Q: A methionine sits among valine, alanine and isoleucine on the ribonuclease VapC, with arginines elsewhere along the site. What suits that surface in a helical minibinder?

Target: MSLYYIDTSAALKLLAQESHSRAFAAFYDESTGASWVSSTLLRIQVIRAVSRAMPAALPDARALLLAFSYVSIDDEVVDAAMNEPDRMLRSLDAIHLATARVLGPDLDGLATYDDRLAAAAKDAGIPVIDPRG

Starting binder: EEEEEEEEEEEEEEFMKLIDKYYEKGKGNPPFGYLLFAIFDDYKDTNDFEYYLEMIEEVAKDFGVEPVEEEEEQ

This is the structural model for those sequences.
């Protein structure tokens, strides 16, 4: 059973027709039985982004978000975020990476299309999921 | 052009005041405080006041912090 972390950029690929959306949707659909996890921050980020850019997709966004499990932002996550060595990572992305680190060695991959988060995840030894096409 | 820069500075000051009020209402809770300042950092990159204000409100709700109402000073 695979455990995958997902950030906002990857989640939006499933809701909109963007670059690589077809490739990621195929990966997502083929990953039957996988557990998808994110930060509680993801719900806020996705709903605010969809509300602004494509409000007609809000029902789809809410349905997608129900499929994920969420980790709360607690002292352990914050400590990990504050100790992140990559100072070029944005503060909200540091929360995503910190949450992924707290999930530990059981995490099989982190899905993102944000270049900074992807680079930081690779430096942390976390496989990046970003199929292209 | 100079008027636009002054408006952005005033908006940023208003946003920081809201951050400070939420921080006080959260009683210095470290995870909440970190989130408030992380949101401010991202706001400064985009200058999208409404988007990040709504994000603060949602984060505050998750931490059980009551909304701050915007009122003019006397």
């Amino acid at each position: 059973m695979s455990l995958y972390y997902i950030d906002t950029s990857a989640a939006l690929k499933l809701l909109a027709q963007e670059s690589h959306s077809r490739a990621f949707a195929a990966f997502y659909d083929e990953s039957t039985g996988a557990s998808w996890v994110s930060s509680t921050l993801l719900r806020i980020q996705v709903i605010r982004a969809v509300s602004r850019a494509m409000p007609a997709a809000l029902p789809d966004a809410r349905a997608l978000l129900l499929a994920f499990s969420y980790v709360s932002i607690d002292d352990e996550v914050v400590d990990a975020a504050m100790n992140e060595p990559d100072r070029m990572l944005r503060s909200l992305d540091a929360i995503h990476l910190a949450t992924a680190r707290v999930l530990g060695p059981d995490l099989d991959g982190l899905a993102t299309y944000d270049d900074r988060l992807a680079a930081a995840a690779k430096d942390a030894g976390i496989p990046v999921i970003d199929p292209r096409g | 052009e100079e008027e636009e820069e002054e408006e952005e500075e005033e908006e940023e000051e208003e946003f920081m005041k809201l951050i400070d009020k939420y921080y006080e209402k959260g009683k210095g809770n470290p995870p909440f405080g970190y989130l408030l300042f992380a949101i401010f950092d991202d706001y400064k990159d985009t200058n999208d006041f409404e988007y990040y204000l709504e994000m603060i409100e949602e984060v505050a709700k998750d931490f059980g912090v009551e909304p701050v109402e915007e009122e003019e000073e006397q």

A: Structures and outcomes here are computed, not measured, with binding judged from predicted complexes. Each mutant alters the incumbent, the best binder so far.

Q: Would tyrosine 34 to valine with tyrosine 51 to arginine make the binder better?

A: Probably not; it looks worse. Originally, binder Tyr34 in helix 2 covers target Val78, Ala81, Met82 and Ile95, while Tyr51 in helix 3 lies against target Arg48 and Arg52. The mutant has no reliable placement. Valine may underfill its patch, or arginine may repel its neighbours.

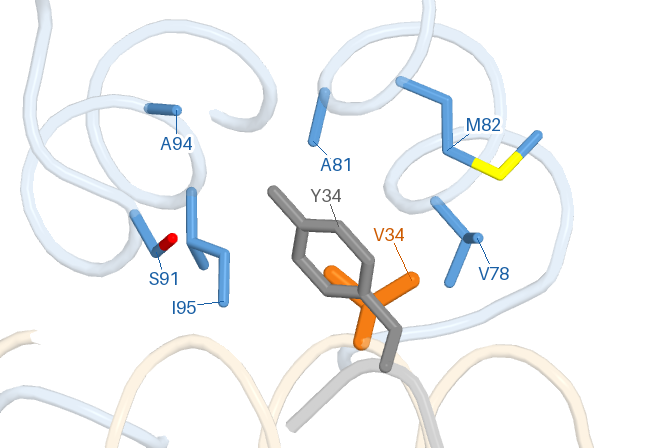
Tyrosine 34 to valine near Val78, Met82 and Ile95, with the old side chain gray, the new orange and target residues blue. Only one of the repeated predictions is pictured each time, with dashes for its possible hydrogen bonds; a bond that most other predictions lack is treated as absent in the text.

Q: What does alanine 38 to glutamine with aspartate 42 to tyrosine do to the complex?

A: It weakens it greatly, by prediction. These small helix 2 residues rest on target Ser91 and Leu92, respectively. The enlarged pair cannot be placed with confidence, perhaps through crowding.

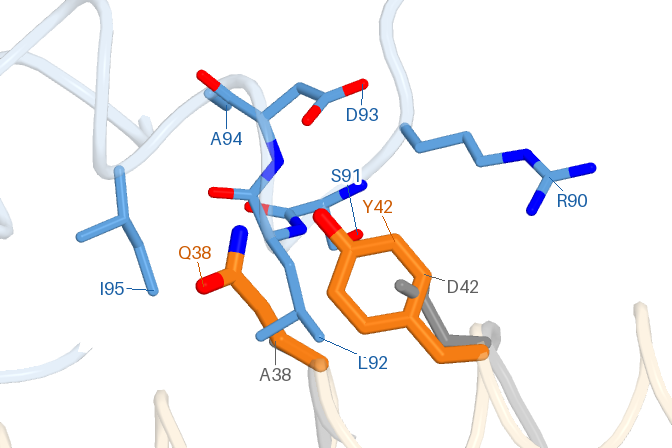
Alanine 38 to glutamine and aspartate 42 to tyrosine, overlaid on the earlier pose near target Ser91 and Leu92.

Q: Proline 30 to lysine, tyrosine 34 to phenylalanine, aspartate 41 to glutamate and methionine 55 to phenylalanine: keep or toss?

A: Keep; predicted binding improves, making this the incumbent. In helix 2, Lys30 forms a salt bridge with target Asp79, whereas proline only grazed target Asp75. Phe34 retains tyrosine's contacts, and Glu41 still hydrogen-bonds to target Ser91. In helix 3, Phe55 extends methionine's contact with target Leu92 to Leu41, Ile44 and Gln45. Charge pairing and fuller packing plausibly help, but neither is isolated.

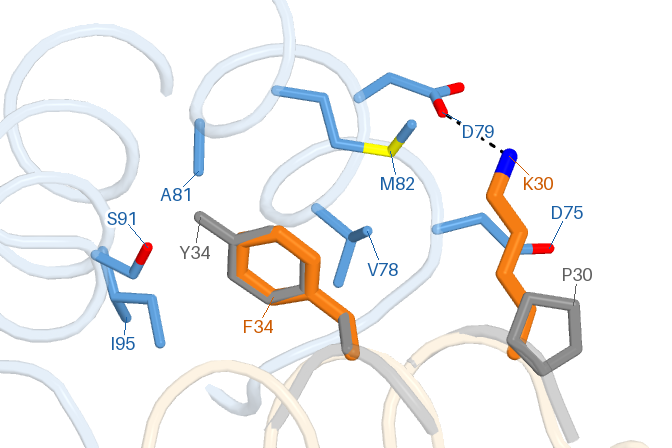
Tyrosine 34 to phenylalanine and proline 30 to lysine near target Val78, Asp79 and Met82.

Q: Judge phenylalanine 55 to asparagine: does binding drop?

A: Yes, predicted binding drops sharply, and the placement becomes uncertain. A small polar amide presumably cannot replace a ring against target Leu41, Ile44 and Leu92.

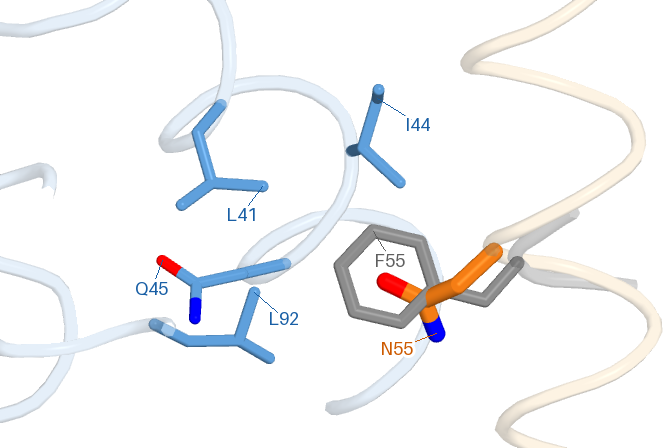
Phenylalanine 55 to asparagine near target Leu41, Ile44, Gln45 and Leu92.

Q: Can aspartate 42 to threonine be regarded as beneficial?

A: No, it is predicted to be inconsequential. Threonine gives up the incumbent's salt bridge from this position to target Arg90 and only brushes target Leu92. That bridge seems dispensable, though a new one between binder Asp62 and target Arg43 may compensate.

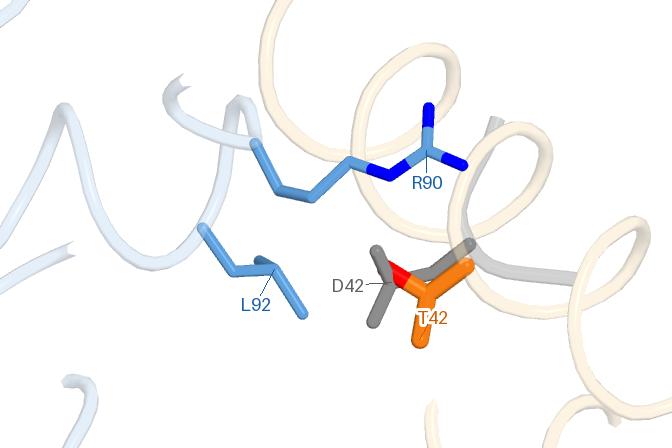
Aspartate 42 to threonine near target Arg90 and Leu92.

Q: Would glutamate 8 to aspartate, lysine 44 to glutamate and tyrosine 51 to phenylalanine make the binder better?

A: Probably, yes, and this becomes the incumbent. Binder positions 8 and 44 have no lasting target contact before or after, and Phe51 lies against target Arg48 and Arg52 as tyrosine did. The contacts leave the gain unexplained.

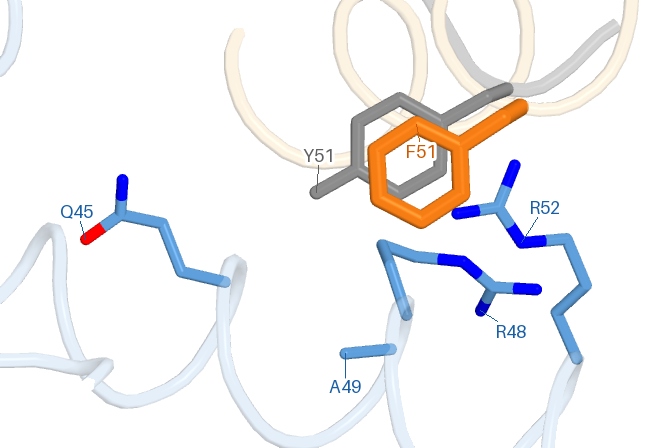
Tyrosine 51 to phenylalanine near target Arg48 and Arg52.

Q: What does lysine 30 to arginine with phenylalanine 34 to glutamine do to the complex?

A: It weakens it, in the prediction. Arg30 keeps the bridge to target Asp79 and adds Asp75, but Gln34 retains only target Val78 from the ring's broad footprint. Binder Leu35 and Ala38 lose packing too. The added charge pair apparently cannot offset the lost hydrophobic cover.

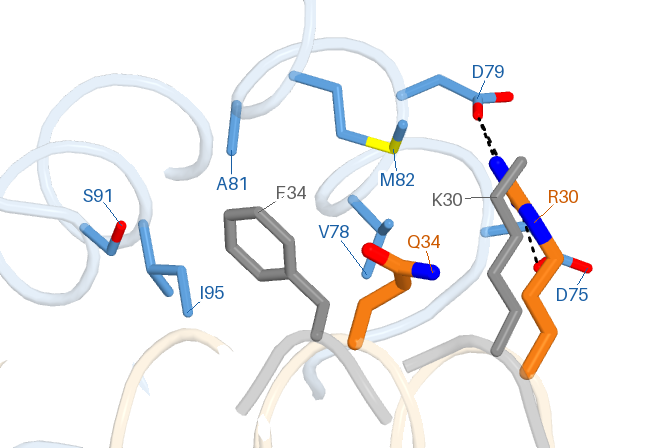
Phenylalanine 34 to glutamine and lysine 30 to arginine near target Asp75, Val78, Asp79 and Met82.

Q: Glutamate 41 to asparagine: keep or toss?

A: Toss; computed binding worsens. Glutamate hydrogen-bonds to both the side chain and backbone of target Ser91, whereas asparagine bonds to the backbone of target Arg90. Binder Asp45 also loses its bridge to that arginine. This loop seems to prefer an acid.

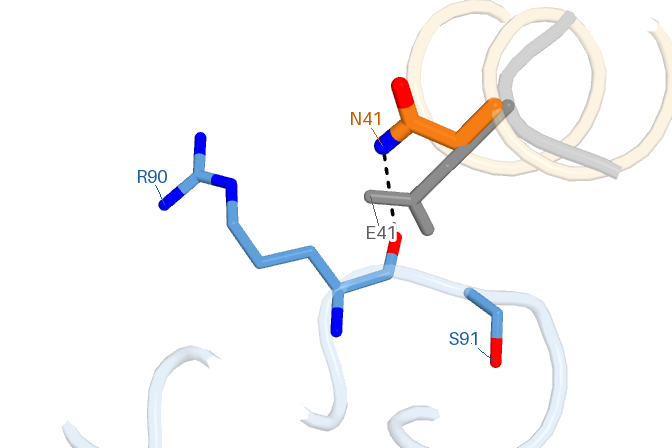
Glutamate 41 to asparagine near target Arg90 and Ser91.

Q: Judge glutamate 58 to aspartate: does binding drop?

A: No, predicted binding climbs, giving a new incumbent. This helix 3 residue keeps touching target Ile44 and gains packing and a salt bridge with target Arg48. Binder Phe55 trades target Leu92 for Arg48. The shorter side chain may fit this spot better.

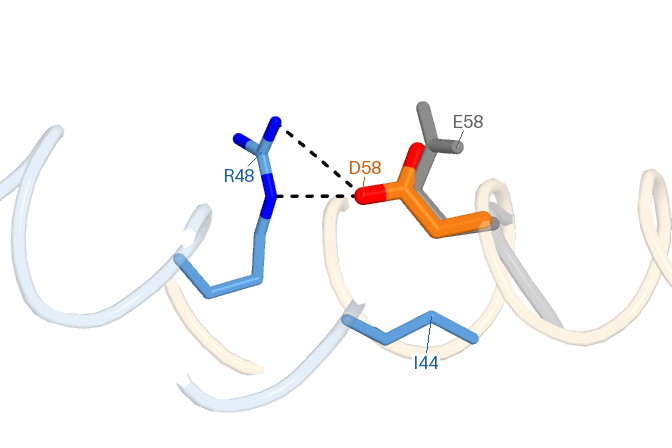
Glutamate 58 to aspartate near target Ile44 and Arg48.

Q: Can lysine 30 to histidine, glutamate 41 to tyrosine and aspartate 48 to glutamate be regarded as beneficial?

A: No, they are predicted to be highly detrimental. His30 loses the bridge to target Asp79, Tyr41 swaps hydrogen bonds with target Ser91 for packing on Arg90, and Glu48, in a binder loop, loses the bridge to target Arg52. Separate polar anchors vanish together, so the blame cannot be divided.

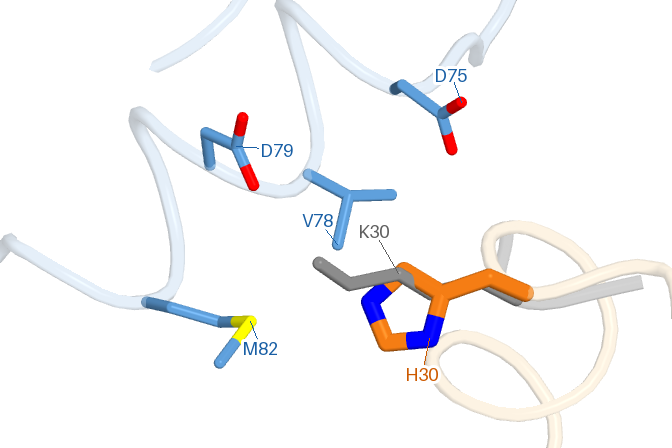
Lysine 30 to histidine near target Asp75, Val78, Asp79 and Met82.

Q: Would lysine 21 to leucine make the binder better?

A: Probably not; it looks unchanged, and the incumbent stays. Neither side chain at this helix 1 position engages the target steadily.

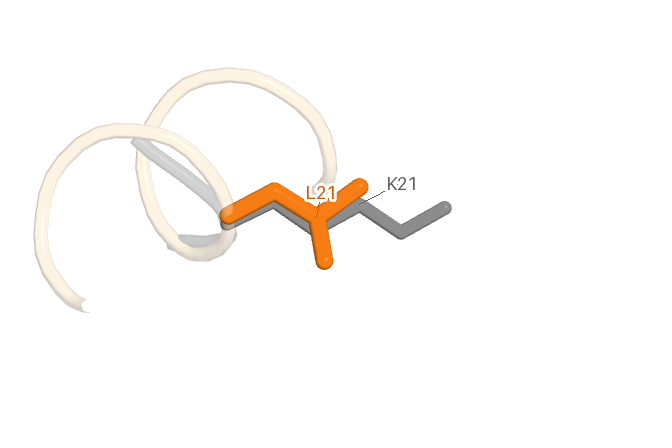
Lysine 21 to leucine, with no target residue close enough to draw.

Q: What does glutamate 50 to leucine with aspartate 62 to leucine do to the complex?

A: Nothing notable is predicted, so neither is kept. Both sit in helix 3. Leu50 loses a faint contact with target Arg52, while Leu62 settles on target Thr40, which aspartate only skimmed. Both seem peripheral.

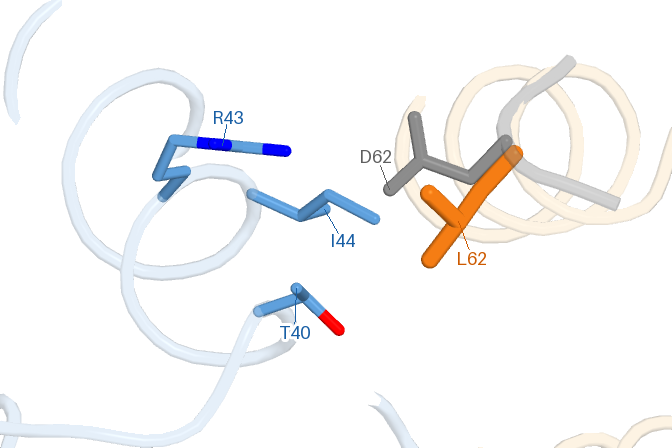
Aspartate 62 to leucine near target Thr40, Arg43 and Ile44.

Q: Phenylalanine 34 to tryptophan, aspartate 42 to glutamate and glutamate 54 to lysine: keep or toss?

A: Toss; predicted binding worsens. Trp34 covers the same patch, although binder Lys30 and Leu35 lose packing. Glu42 gains a bridge to target Arg90. In helix 3, Lys54 replaces a bridge to target Arg48 with a like charge beside it. Repulsion is a likely culprit, but tryptophan's bulk may contribute.

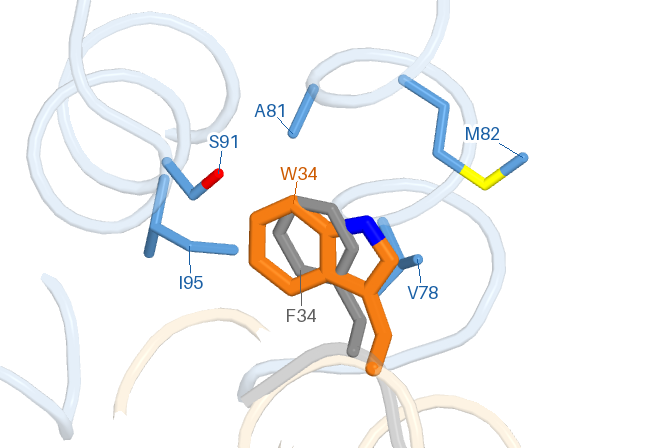
Phenylalanine 34 to tryptophan near target Val78, Met82 and Ile95.

Q: Judge phenylalanine 40 to leucine: does binding drop?

A: No, predicted binding holds steady, and the incumbent stands. Although in helix 2, this position makes no persistent target contact with either residue.

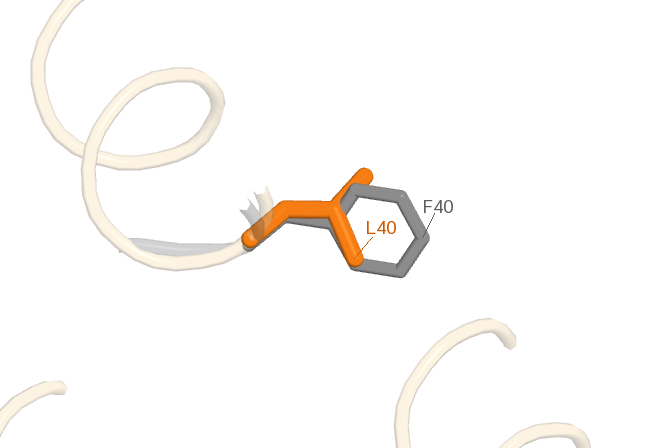
Phenylalanine 40 to leucine, with no target residue within drawing range.

Q: Can aspartate 42 to alanine with aspartate 62 to leucine be regarded as beneficial?

A: Yes, the pair is predicted to help and becomes the incumbent. Ala42 has less contact with target Leu92 than aspartate had, and Leu62 merely grazes target Thr40 and Ile44. Elsewhere, binder Glu41 gains a bridge to target Arg90, and binder Phe51 reaches target Ala49. Removing a neighbouring acid may free Glu41 to pair, but alanine is not tested alone.

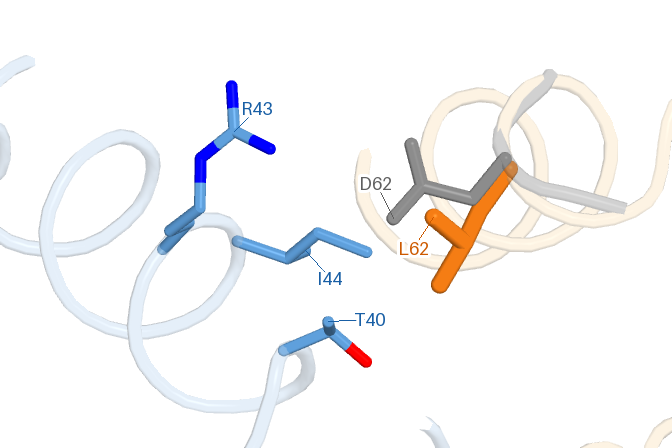
Aspartate 62 to leucine beside target Thr40, Arg43 and Ile44.

Q: Would aspartate 45 to glutamate with aspartate 58 to serine make the binder better?

A: Probably not; it looks unchanged, so neither is kept. Glu45 in helix 2 retains the bridge to target Arg90 and adds packing, while binder Glu41 loses both. Ser58 still touches target Ile44 but gives up the Arg48 bridge, hinting that shortness matters here more than charge.

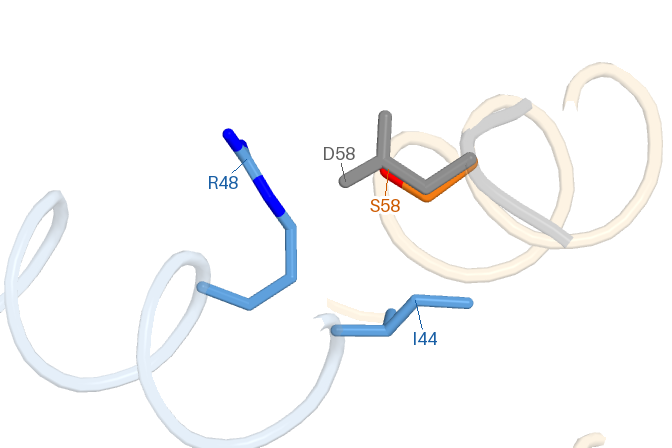
Aspartate 58 to serine near target Ile44 and Arg48.

Q: What do aspartate 20 to glutamate, glutamate 54 to aspartate and glutamate 73 to valine do to the complex?

A: Nothing notable, by prediction. Asp54 preserves the packing and bridge with target Arg48, so either acid seems adequate. Binder positions 20 and 73 remain without stable target contacts.

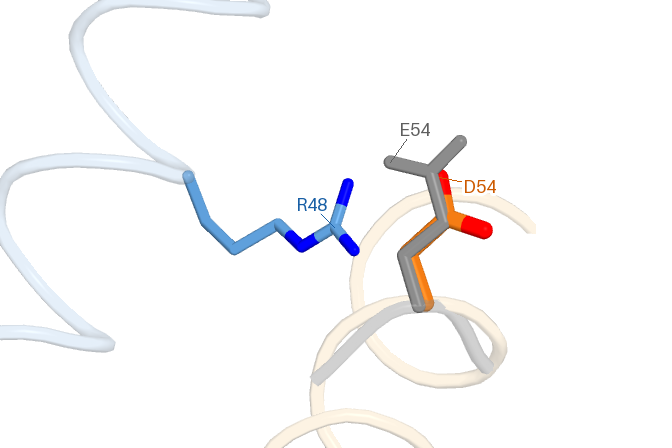
Glutamate 54 to aspartate near target Arg48.

Q: Which design is best overall?

A: The incumbent that introduced Ala42 and Leu62. It also carries Asp8, Lys30, Phe34, Glu41, Glu44, Phe51, Phe55 and Asp58. It is predicted to bind far better than the start, with a confidently modelled interface.

Final binder: EEEEEEEDEEEEEEFMKLIDKYYEKGKGNKPFGFLLFAIFEAYEDTNDFEFYLEFIEDVAKLFGVEPVEEEEEQ

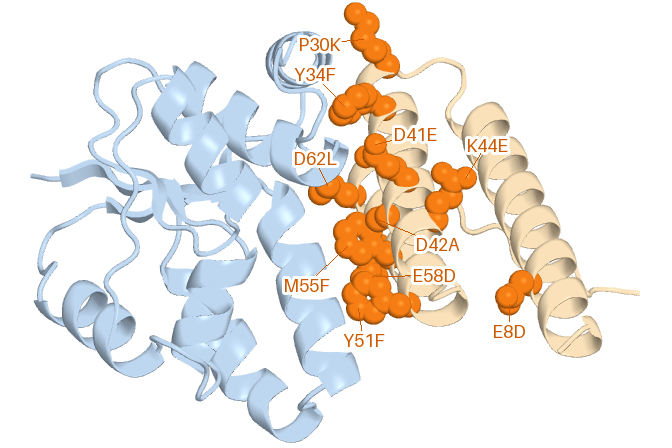
The final complex, with the target pale blue, the binder pale orange and side chains differing from the start as orange spheres.

Q: What does this target want from a binder?

A: The predictions favor phenylalanine at binder position 34 over target Val78, Ala81, Met82 and Ile95, at 55 against target Leu41 and Ile44, and at 51 along target Arg48 and Arg52. Around these rings, they favor binder Lys30 facing target Asp79, binder Glu41 at target Ser91 and Arg90, and binder acids at 45, 48 and 54 facing target Arg90, Arg52 and Arg48, respectively. Short side chains seem to suit binder positions 38, 42 and 58.

They disfavor small or polar replacements for the binder's rings and loss of its acid at 41. On evidence from combined mutations, they also disfavor bulk at binder positions 38 and 42, and positive charge facing the target's arginines.